User: The target is a Sel1 repeat family protein from Alphaproteobacteria.

Target sequence: MGLNNPPRPSEASIWYGKAAEAGLPQAQHNLGLLRAEGRGVRKDIILAYFWLKVSSQKLISSRKALNNLHKSQKFSKDQIRKINQLLRAYYYKN

Starting nanobody, numbered sequentially along the chain: DVQLQASGGGSVQAGGSLRLSCVASQNTFIFAQLGWYRQVPGSQRERVALIFAGLGAYAGSVEGRFTISRDNAKNSIYLQMNNLKPEDSAVYYCRAVSDKQYWGQGTQVTVSS

Predicted structure:
């Protein structure tokens, strides 16, 4: 049985995923935070940065969260390359 | 360079199923985005399904009926199409994105009522 004792962040991450793909900035922001902390989804700092970078084009809160991530996290060349690959692919999705 | 080969199209009656395959000439894990698109004559190509950034996304008209998947061991992407409708008739194209975007040749799907 896959019972989760904390609140159901996995259901929240599914709804945020749909809204984030559709371009809703607050959903992109929230998904970025979930990925940074590993709440309801596997922790993934690359995906956290990616979603926060995308939402930062519209949201001051995302820009602040991104700056904090930069200060607390050193990204390797490979991680930066992957982030840039994701950003490029995001603009190709349409 | 990368080549994509799409296959699996054909004719089927409404309510039927088809599975499209797309084989890449490189390991599919190098792609940040994988997708299926379709086009009817006289219309623009539309996105049907997408794998991107840990998410799967579908056009509203196919949600619940179509499933995109990947098999990295076979360098392949699939589109499982269930409960097909005549409006699903189109040429289907696979697409992969890394540093550039790559498109497969189309495969025709024809659904008769």

Advisor: All structures and outcomes here come from a prediction model rather than measurement, so real binding may differ.

User: The first mutant has I30D and V97I. In CDR1, Ile30 makes a backbone hydrogen bond to the target's Gln85; in CDR3, Val97 rests on the target's Ala89 and Tyr92. What happens?

Advisor: Predicted binding is stronger, making this the incumbent, the best design so far. Ile97 keeps both partners, and its extra carbon may fill the space better, though neither substitution is tested alone. Asp30 only grazes Gln85, and the binder's Gln33 loses a hydrogen bond to Ala89's backbone.

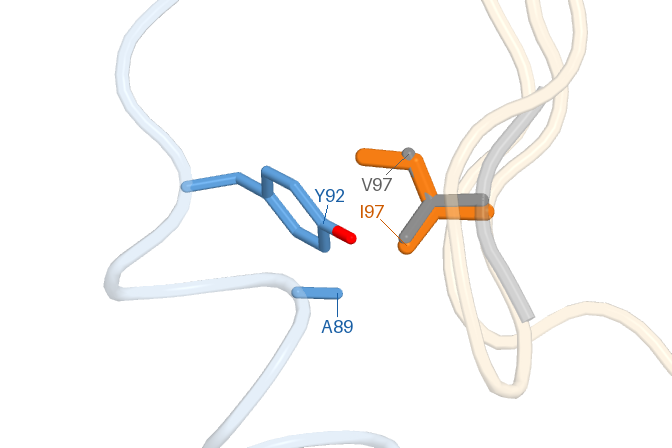
V97I beside target Ala89 and Tyr92, with old side chains gray, new ones orange and target residues blue. Each close-up shows one of several predicted models, with close polar atoms joined by dashes; the text follows the consensus of the predictions, so the two can differ.

User: What about K100N and Q101N in CDR3? Lys100 brushes the target's Tyr92, and Gln101 lies against it.

Advisor: The mutant scores below the incumbent and is dropped. It has no reliable docked position; possibly asparagine is too short to cover the tyrosine ring.

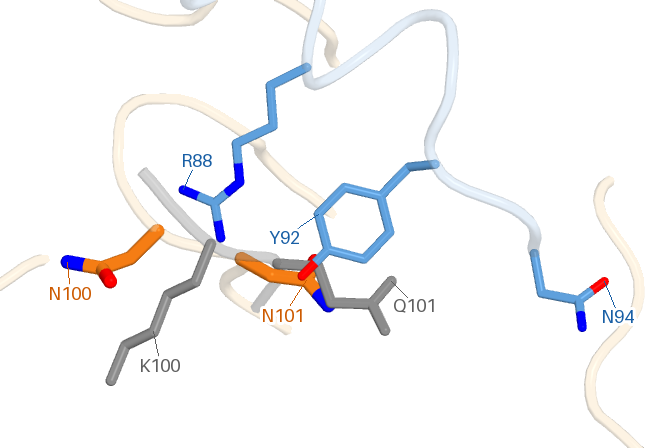
Q101N and K100N with target Arg88, Tyr92 and Asn94.

User: In CDR2, Leu55 touches the target's Gly17, Leu31 and Trp51, and Ala57 touches its Glu21. How do L55M and A57F fare?

Advisor: Predicted binding is improved, and both carry forward. Met55 retains only Gly17, but Phe57 spreads across Gly17, Lys18 and Glu21. Glycine leaves the helix surface open, which plausibly suits a flat ring. The binder's Phe52 also gains the target's Trp51, while its Ala53 loses the target's Phe50.

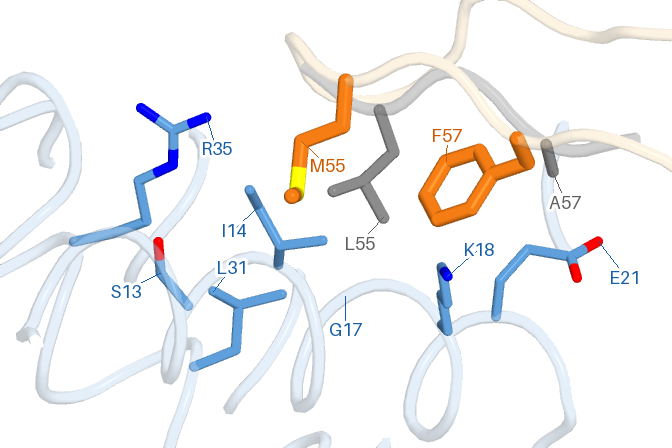
L55M and A57F near target Gly17, Lys18, Glu21 and Leu31.

User: And D30L with D99L? Asp30 skims the target's Gln85, and CDR3's Asp99 skims its Arg88.

Advisor: The predicted effect is negative, so the incumbent stays. Leu30 still hardly reaches Gln85, while Leu99 settles against it. Losing negative charge near the target's arginines may outweigh that contact.

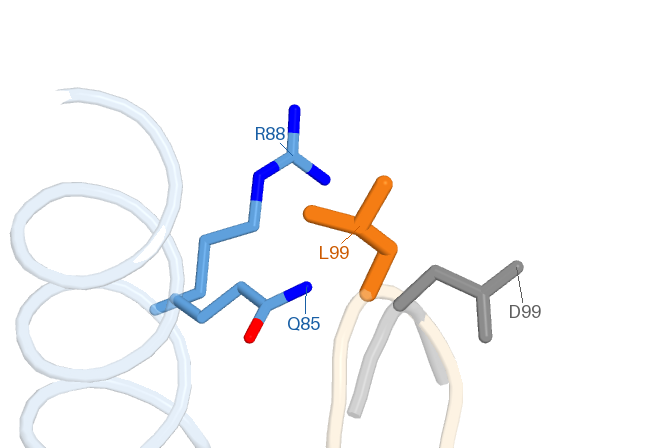
D99L with target Gln85 and Arg88.

User: Next is A53V with Q101D. CDR2's Ala53 touches the target's Trp51 and bonds through its backbone to Arg35; Gln101 leans on the target's Tyr92.

Advisor: This scores far below the incumbent, with no dependable placement. Branched valine might disturb the loop, or aspartate might cover Tyr92 poorly; the two cannot be separated.

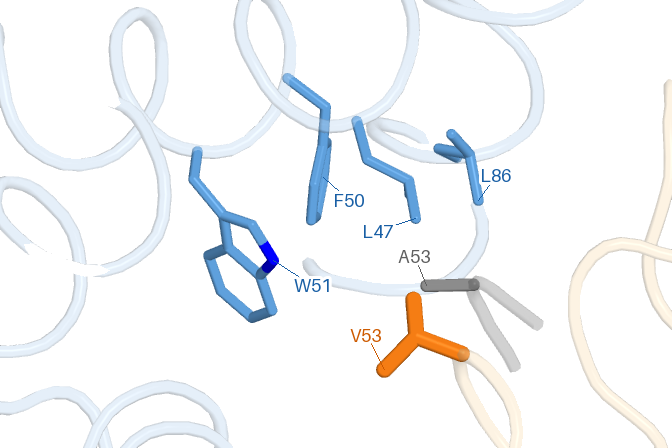
A53V among target Leu47, Phe50, Trp51 and Leu86.

User: What do R95N and I97V do? CDR3's Arg95 lightly touches the target's Lys93 and Asn94, and Ile97 sits on its Ala89 and Tyr92.

Advisor: Predicted binding is much weaker. The binder shifts, Asn95 has no stable partner, and Val97 keeps only Ala89. Valine reached Tyr92 in the starting design, so I suspect the loss of the long arginine contributes.

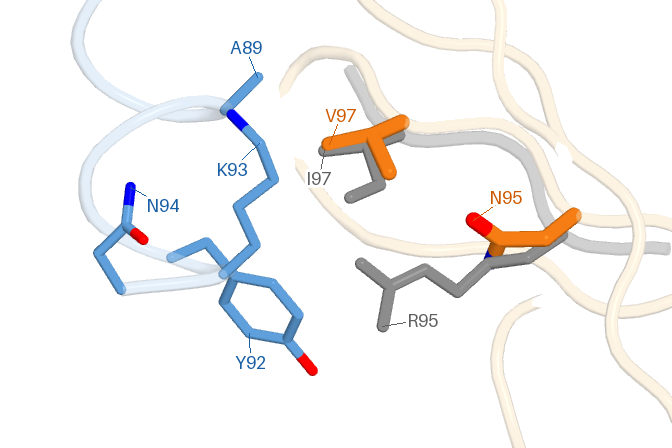
I97V and R95N with target Ala89, Tyr92, Lys93 and Asn94.

User: How about L50S and S98K? CDR2's Leu50 just reaches the target's Glu21, and CDR3's Ser98 just reaches its Arg88.

Advisor: Predicted binding is essentially unchanged, and the incumbent stays. Lys98 and Asp99 form backbone hydrogen bonds to Arg88, but Ser50 has no lasting contact and the binder's Phe57 loses the target's Lys18. Gains and losses may cancel.

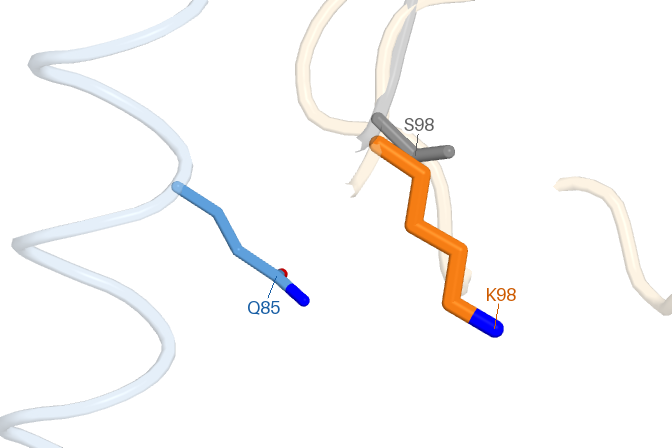
S98K beside target Gln85.

User: Consider G54K with S98D. CDR2's Gly54 grazes the target's Arg35 and Leu47, while Ser98 grazes its Arg88.

Advisor: The predicted effect is strongly negative, and the binding geometry becomes uncertain. Lysine could be repelled by Arg35 or strain a turn that needs glycine, although the aspartate could also be responsible.

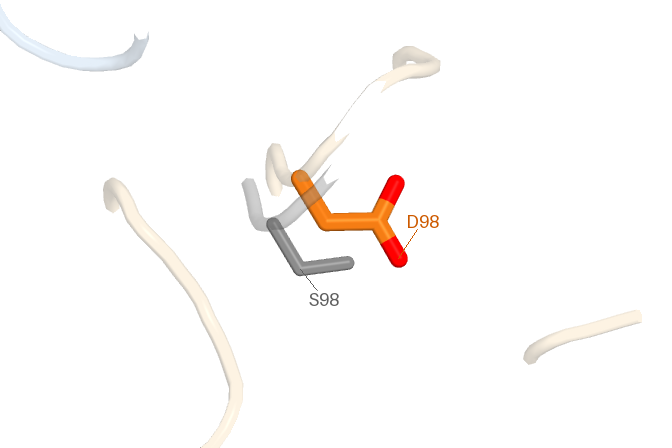
S98D with the designs superimposed and no target residue close enough to draw.

User: What of M55H and R95Q? Met55 covers the target's Gly17, and Arg95 lies at the edge of its Lys93 and Asn94.

Advisor: Predicted binding is greatly reduced, with no trustworthy complex to inspect. Replacing Arg95 again accompanies a large drop, hinting that it matters more than its light contacts suggest. Rigid, polar histidine may also fit poorly where leucine and methionine sit.

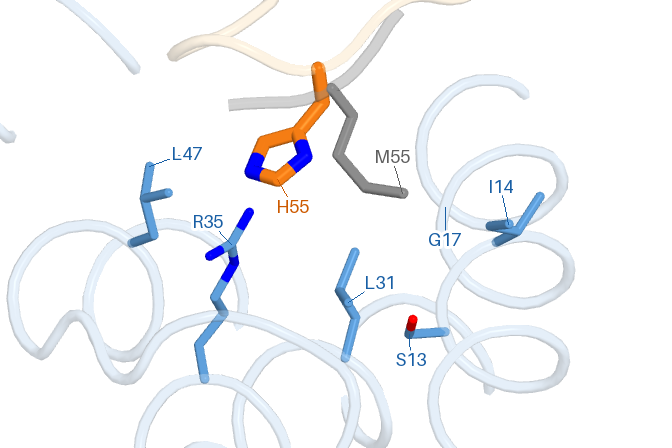
M55H, with the designs superimposed, near target Gly17, Leu31 and Arg35.

User: Now I97Q and D99L, where Ile97 contacts the target's Ala89 and Tyr92, and Asp99 brushes its Arg88?

Advisor: The mutant falls far below the incumbent and finds no convincing position. Glutamine puts a polar amide on a largely nonpolar patch, which probably adds to any cost of removing the aspartate.

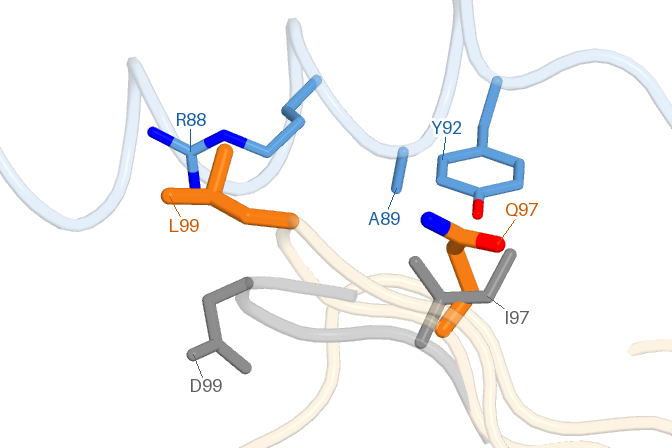
I97Q and D99L, with the designs superimposed, beside target Arg88, Ala89 and Tyr92.

User: And I97N with D99N, replacing those same two residues?

Advisor: Predicted binding is again much weaker, and the docking unresolved. Asparagine keeps aspartate's shape without its charge and makes position 97 polar, so the same explanation could apply.

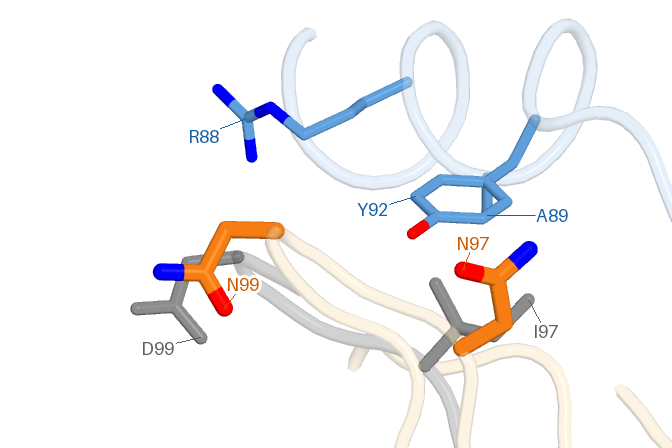
I97N and D99N, with the designs superimposed, beside target Arg88, Ala89 and Tyr92.

User: What follows from D30Y and L50V? Asp30 and Leu50 make only glancing contact, with the target's Gln85 and Glu21 respectively.

Advisor: A large drop in predicted binding. The nanobody docks differently, with Tyr30 against the target's Val41 and Arg42 and its backbone bonded to Arg35, while Val50 has no consistent partner. The bulky ring may favor a poorer arrangement.

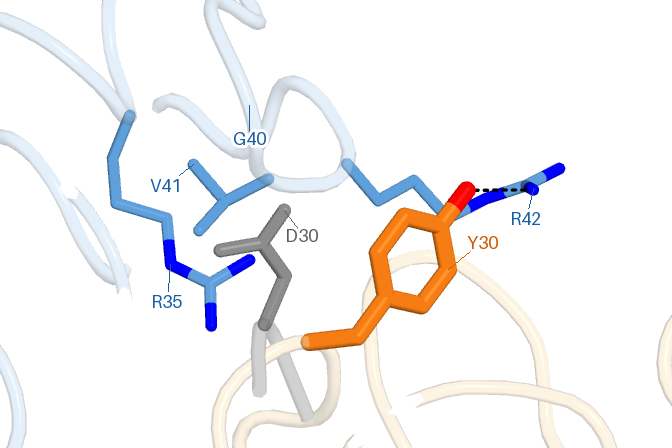
D30Y, with the designs superimposed, near target Arg35, Val41 and Arg42.

User: How do F57D and S98E compare? Phe57 spans the target's Gly17, Lys18 and Glu21; Ser98 skims its Arg88.

Advisor: They score far below the incumbent, and no placement is reliable. Asp57 gives up the ring and would put negative charge near Glu21, a plausible cause. Still, both mutants with an acid at 98 fare badly.

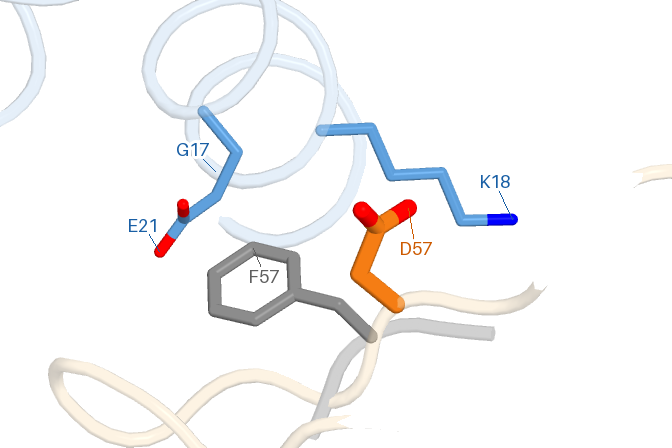
F57D with target Gly17, Lys18 and Glu21.

User: Take Q33L with S98G. CDR1's Gln33 hardly touches the target's Ala89, and Ser98 hardly touches its Arg88.

Advisor: Predicted binding is much stronger, and this becomes the incumbent. Leu33 nestles against Ala89 and Lys93, whose long carbon stem suits a nonpolar neighbor. Gly98 makes a backbone hydrogen bond to Arg88, perhaps helped by its flexibility. Lys98 made that bond without a net gain, so it is unlikely to explain everything.

In the framework, Tyr37 now bonds to the backbone of the target's Lys93, and Arg47 to its Asn94, despite nearing Lys93's like charge. The binder's Phe57 loses Lys18, and its Ile97 loses Tyr92.

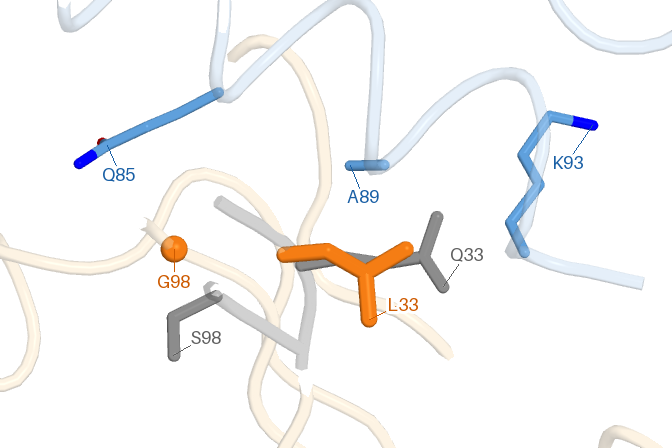
Q33L and S98G with target Gln85, Ala89 and Lys93.

User: What about L50Y and A53W? Leu50 now rests on the target's Lys93, while Ala53 touches its Trp51 and keeps the backbone bond to Arg35.

Advisor: Predicted binding is reduced, so neither is kept. Tyr50 contacts Lys93 and hydrogen-bonds to Glu21, Trp53 bonds to the target's Asp44 and touches its Leu47 and Leu86, and the binder's Ile97 regains Tyr92. These additions may not repay the loss of alanine's contacts with Trp51 and Arg35.

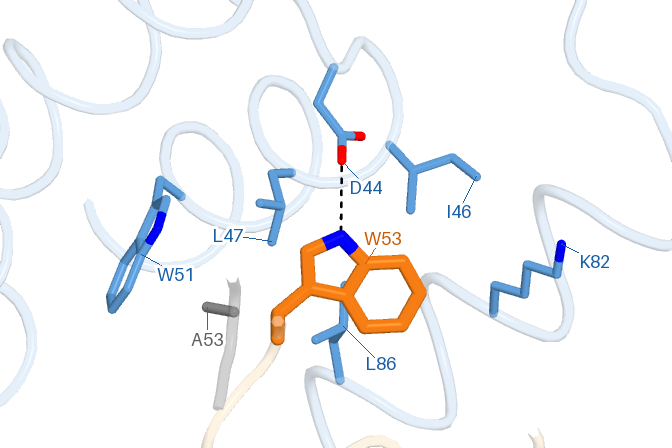
A53W near target Asp44, Leu47, Trp51 and Leu86.

User: And F52M with Q101D? CDR2's Phe52 sits among the target's Phe50, Trp51, Ala89 and Tyr90, and Gln101 lies on its Tyr92.

Advisor: The predicted effect is heavily negative. The binder shifts: Met52 keeps only Ala89 and Tyr90, Asp101 has no steady partner, and Leu50 leaves the target's Lys93. Methionine probably cannot fill this aromatic pocket as a ring does, though Q101D may share the cost.

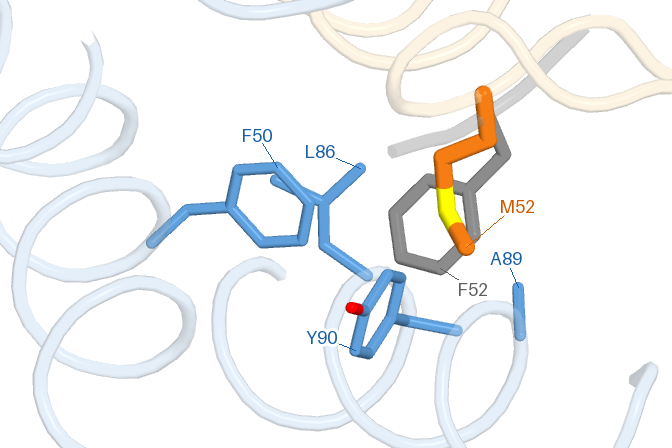
F52M, with the designs superimposed, near target Phe50, Leu86, Ala89 and Tyr90.

User: How about F52L with D99N? Phe52 occupies that pocket. Asp99 now forms a salt bridge with the target's Arg81, a hydrogen bond to Gln85 and a backbone bond to Arg88.

Advisor: This scores far below the incumbent. Leu52 retains only Tyr90, and Asn99 keeps the hydrogen bonds but not the salt bridge. The binder's Ala53 gains the target's Phe50, but Ile97 loses Arg88 and Gln101 loses Tyr92. Both the ring and the charge likely matter.

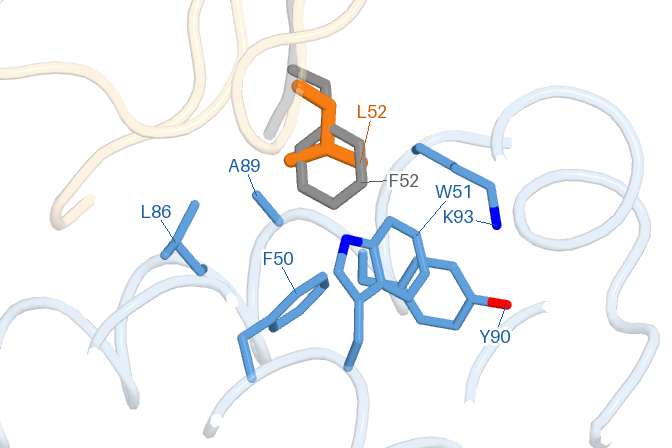
F52L among target Phe50, Trp51, Ala89 and Tyr90.

User: What happens with D30E and D99S? Asp30 grazes the target's Gln85, while Asp99 engages its Arg81, Gln85 and Arg88.

Advisor: Predicted binding is far weaker, with no settled docking. Serine cannot form the salt bridge, which seems a likelier cause than lengthening the peripheral acid at 30.

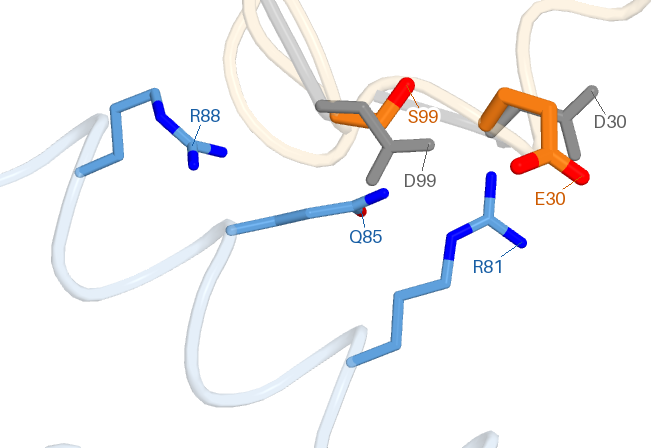
D99S and D30E, with the designs superimposed, near target Arg81, Gln85 and Arg88.

User: Which design is best overall?

Advisor: The one carrying I30D, Q33L, L55M, A57F, V97I and S98G. It scores far above the start, and its interface is predicted with confidence.

Final sequence: DVQLQASGGGSVQAGGSLRLSCVASQNTFDFALLGWYRQVPGSQRERVALIFAGMGFYAGSVEGRFTISRDNAKNSIYLQMNNLKPEDSAVYYCRAIGDKQYWGQGTQVTVSS

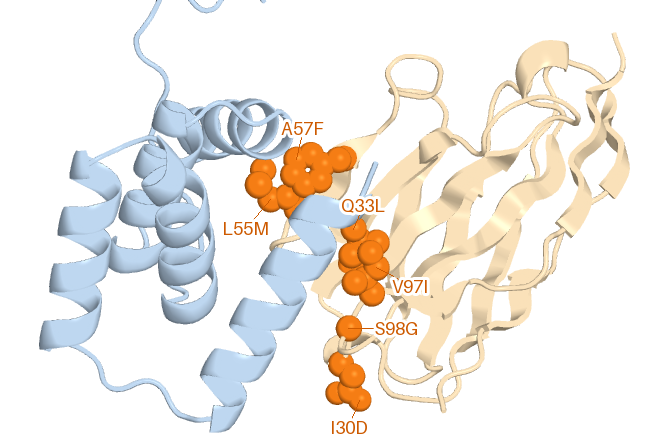
The final complex, with the target pale blue, the binder pale orange and side chains that differ from the start as orange spheres.

User: What does this target want from a binder?

Advisor: Since substitutions came in pairs, individual preferences are inferences. The predictions favor nonpolar packing along the target helix bearing Ala89: leucine at binder position 33, isoleucine at 97, and phenylalanine at 52 reaching the target's Phe50, Trp51 and Tyr90. Nearby, they favor small Ala53 and Gly54, with Met55 and a ring at 57 over the target's Gly17.

In CDR3, they favor glycine at 98, aspartate at 99 facing the target's Arg81, and long Arg95 and Gln101 at its Tyr92. The framework adds Tyr37 at the target's Lys93, plus salt bridges from Arg47 and Glu63 to its Glu21 and Lys18.

The predictions argue against removing the ring at 52 or the charge at 99, making 97 polar, shortening 95 or 101, enlarging 53 or 54, and placing acids at 57 or 98. Added contacts alone do not ensure stronger predicted binding, especially when they displace existing ones.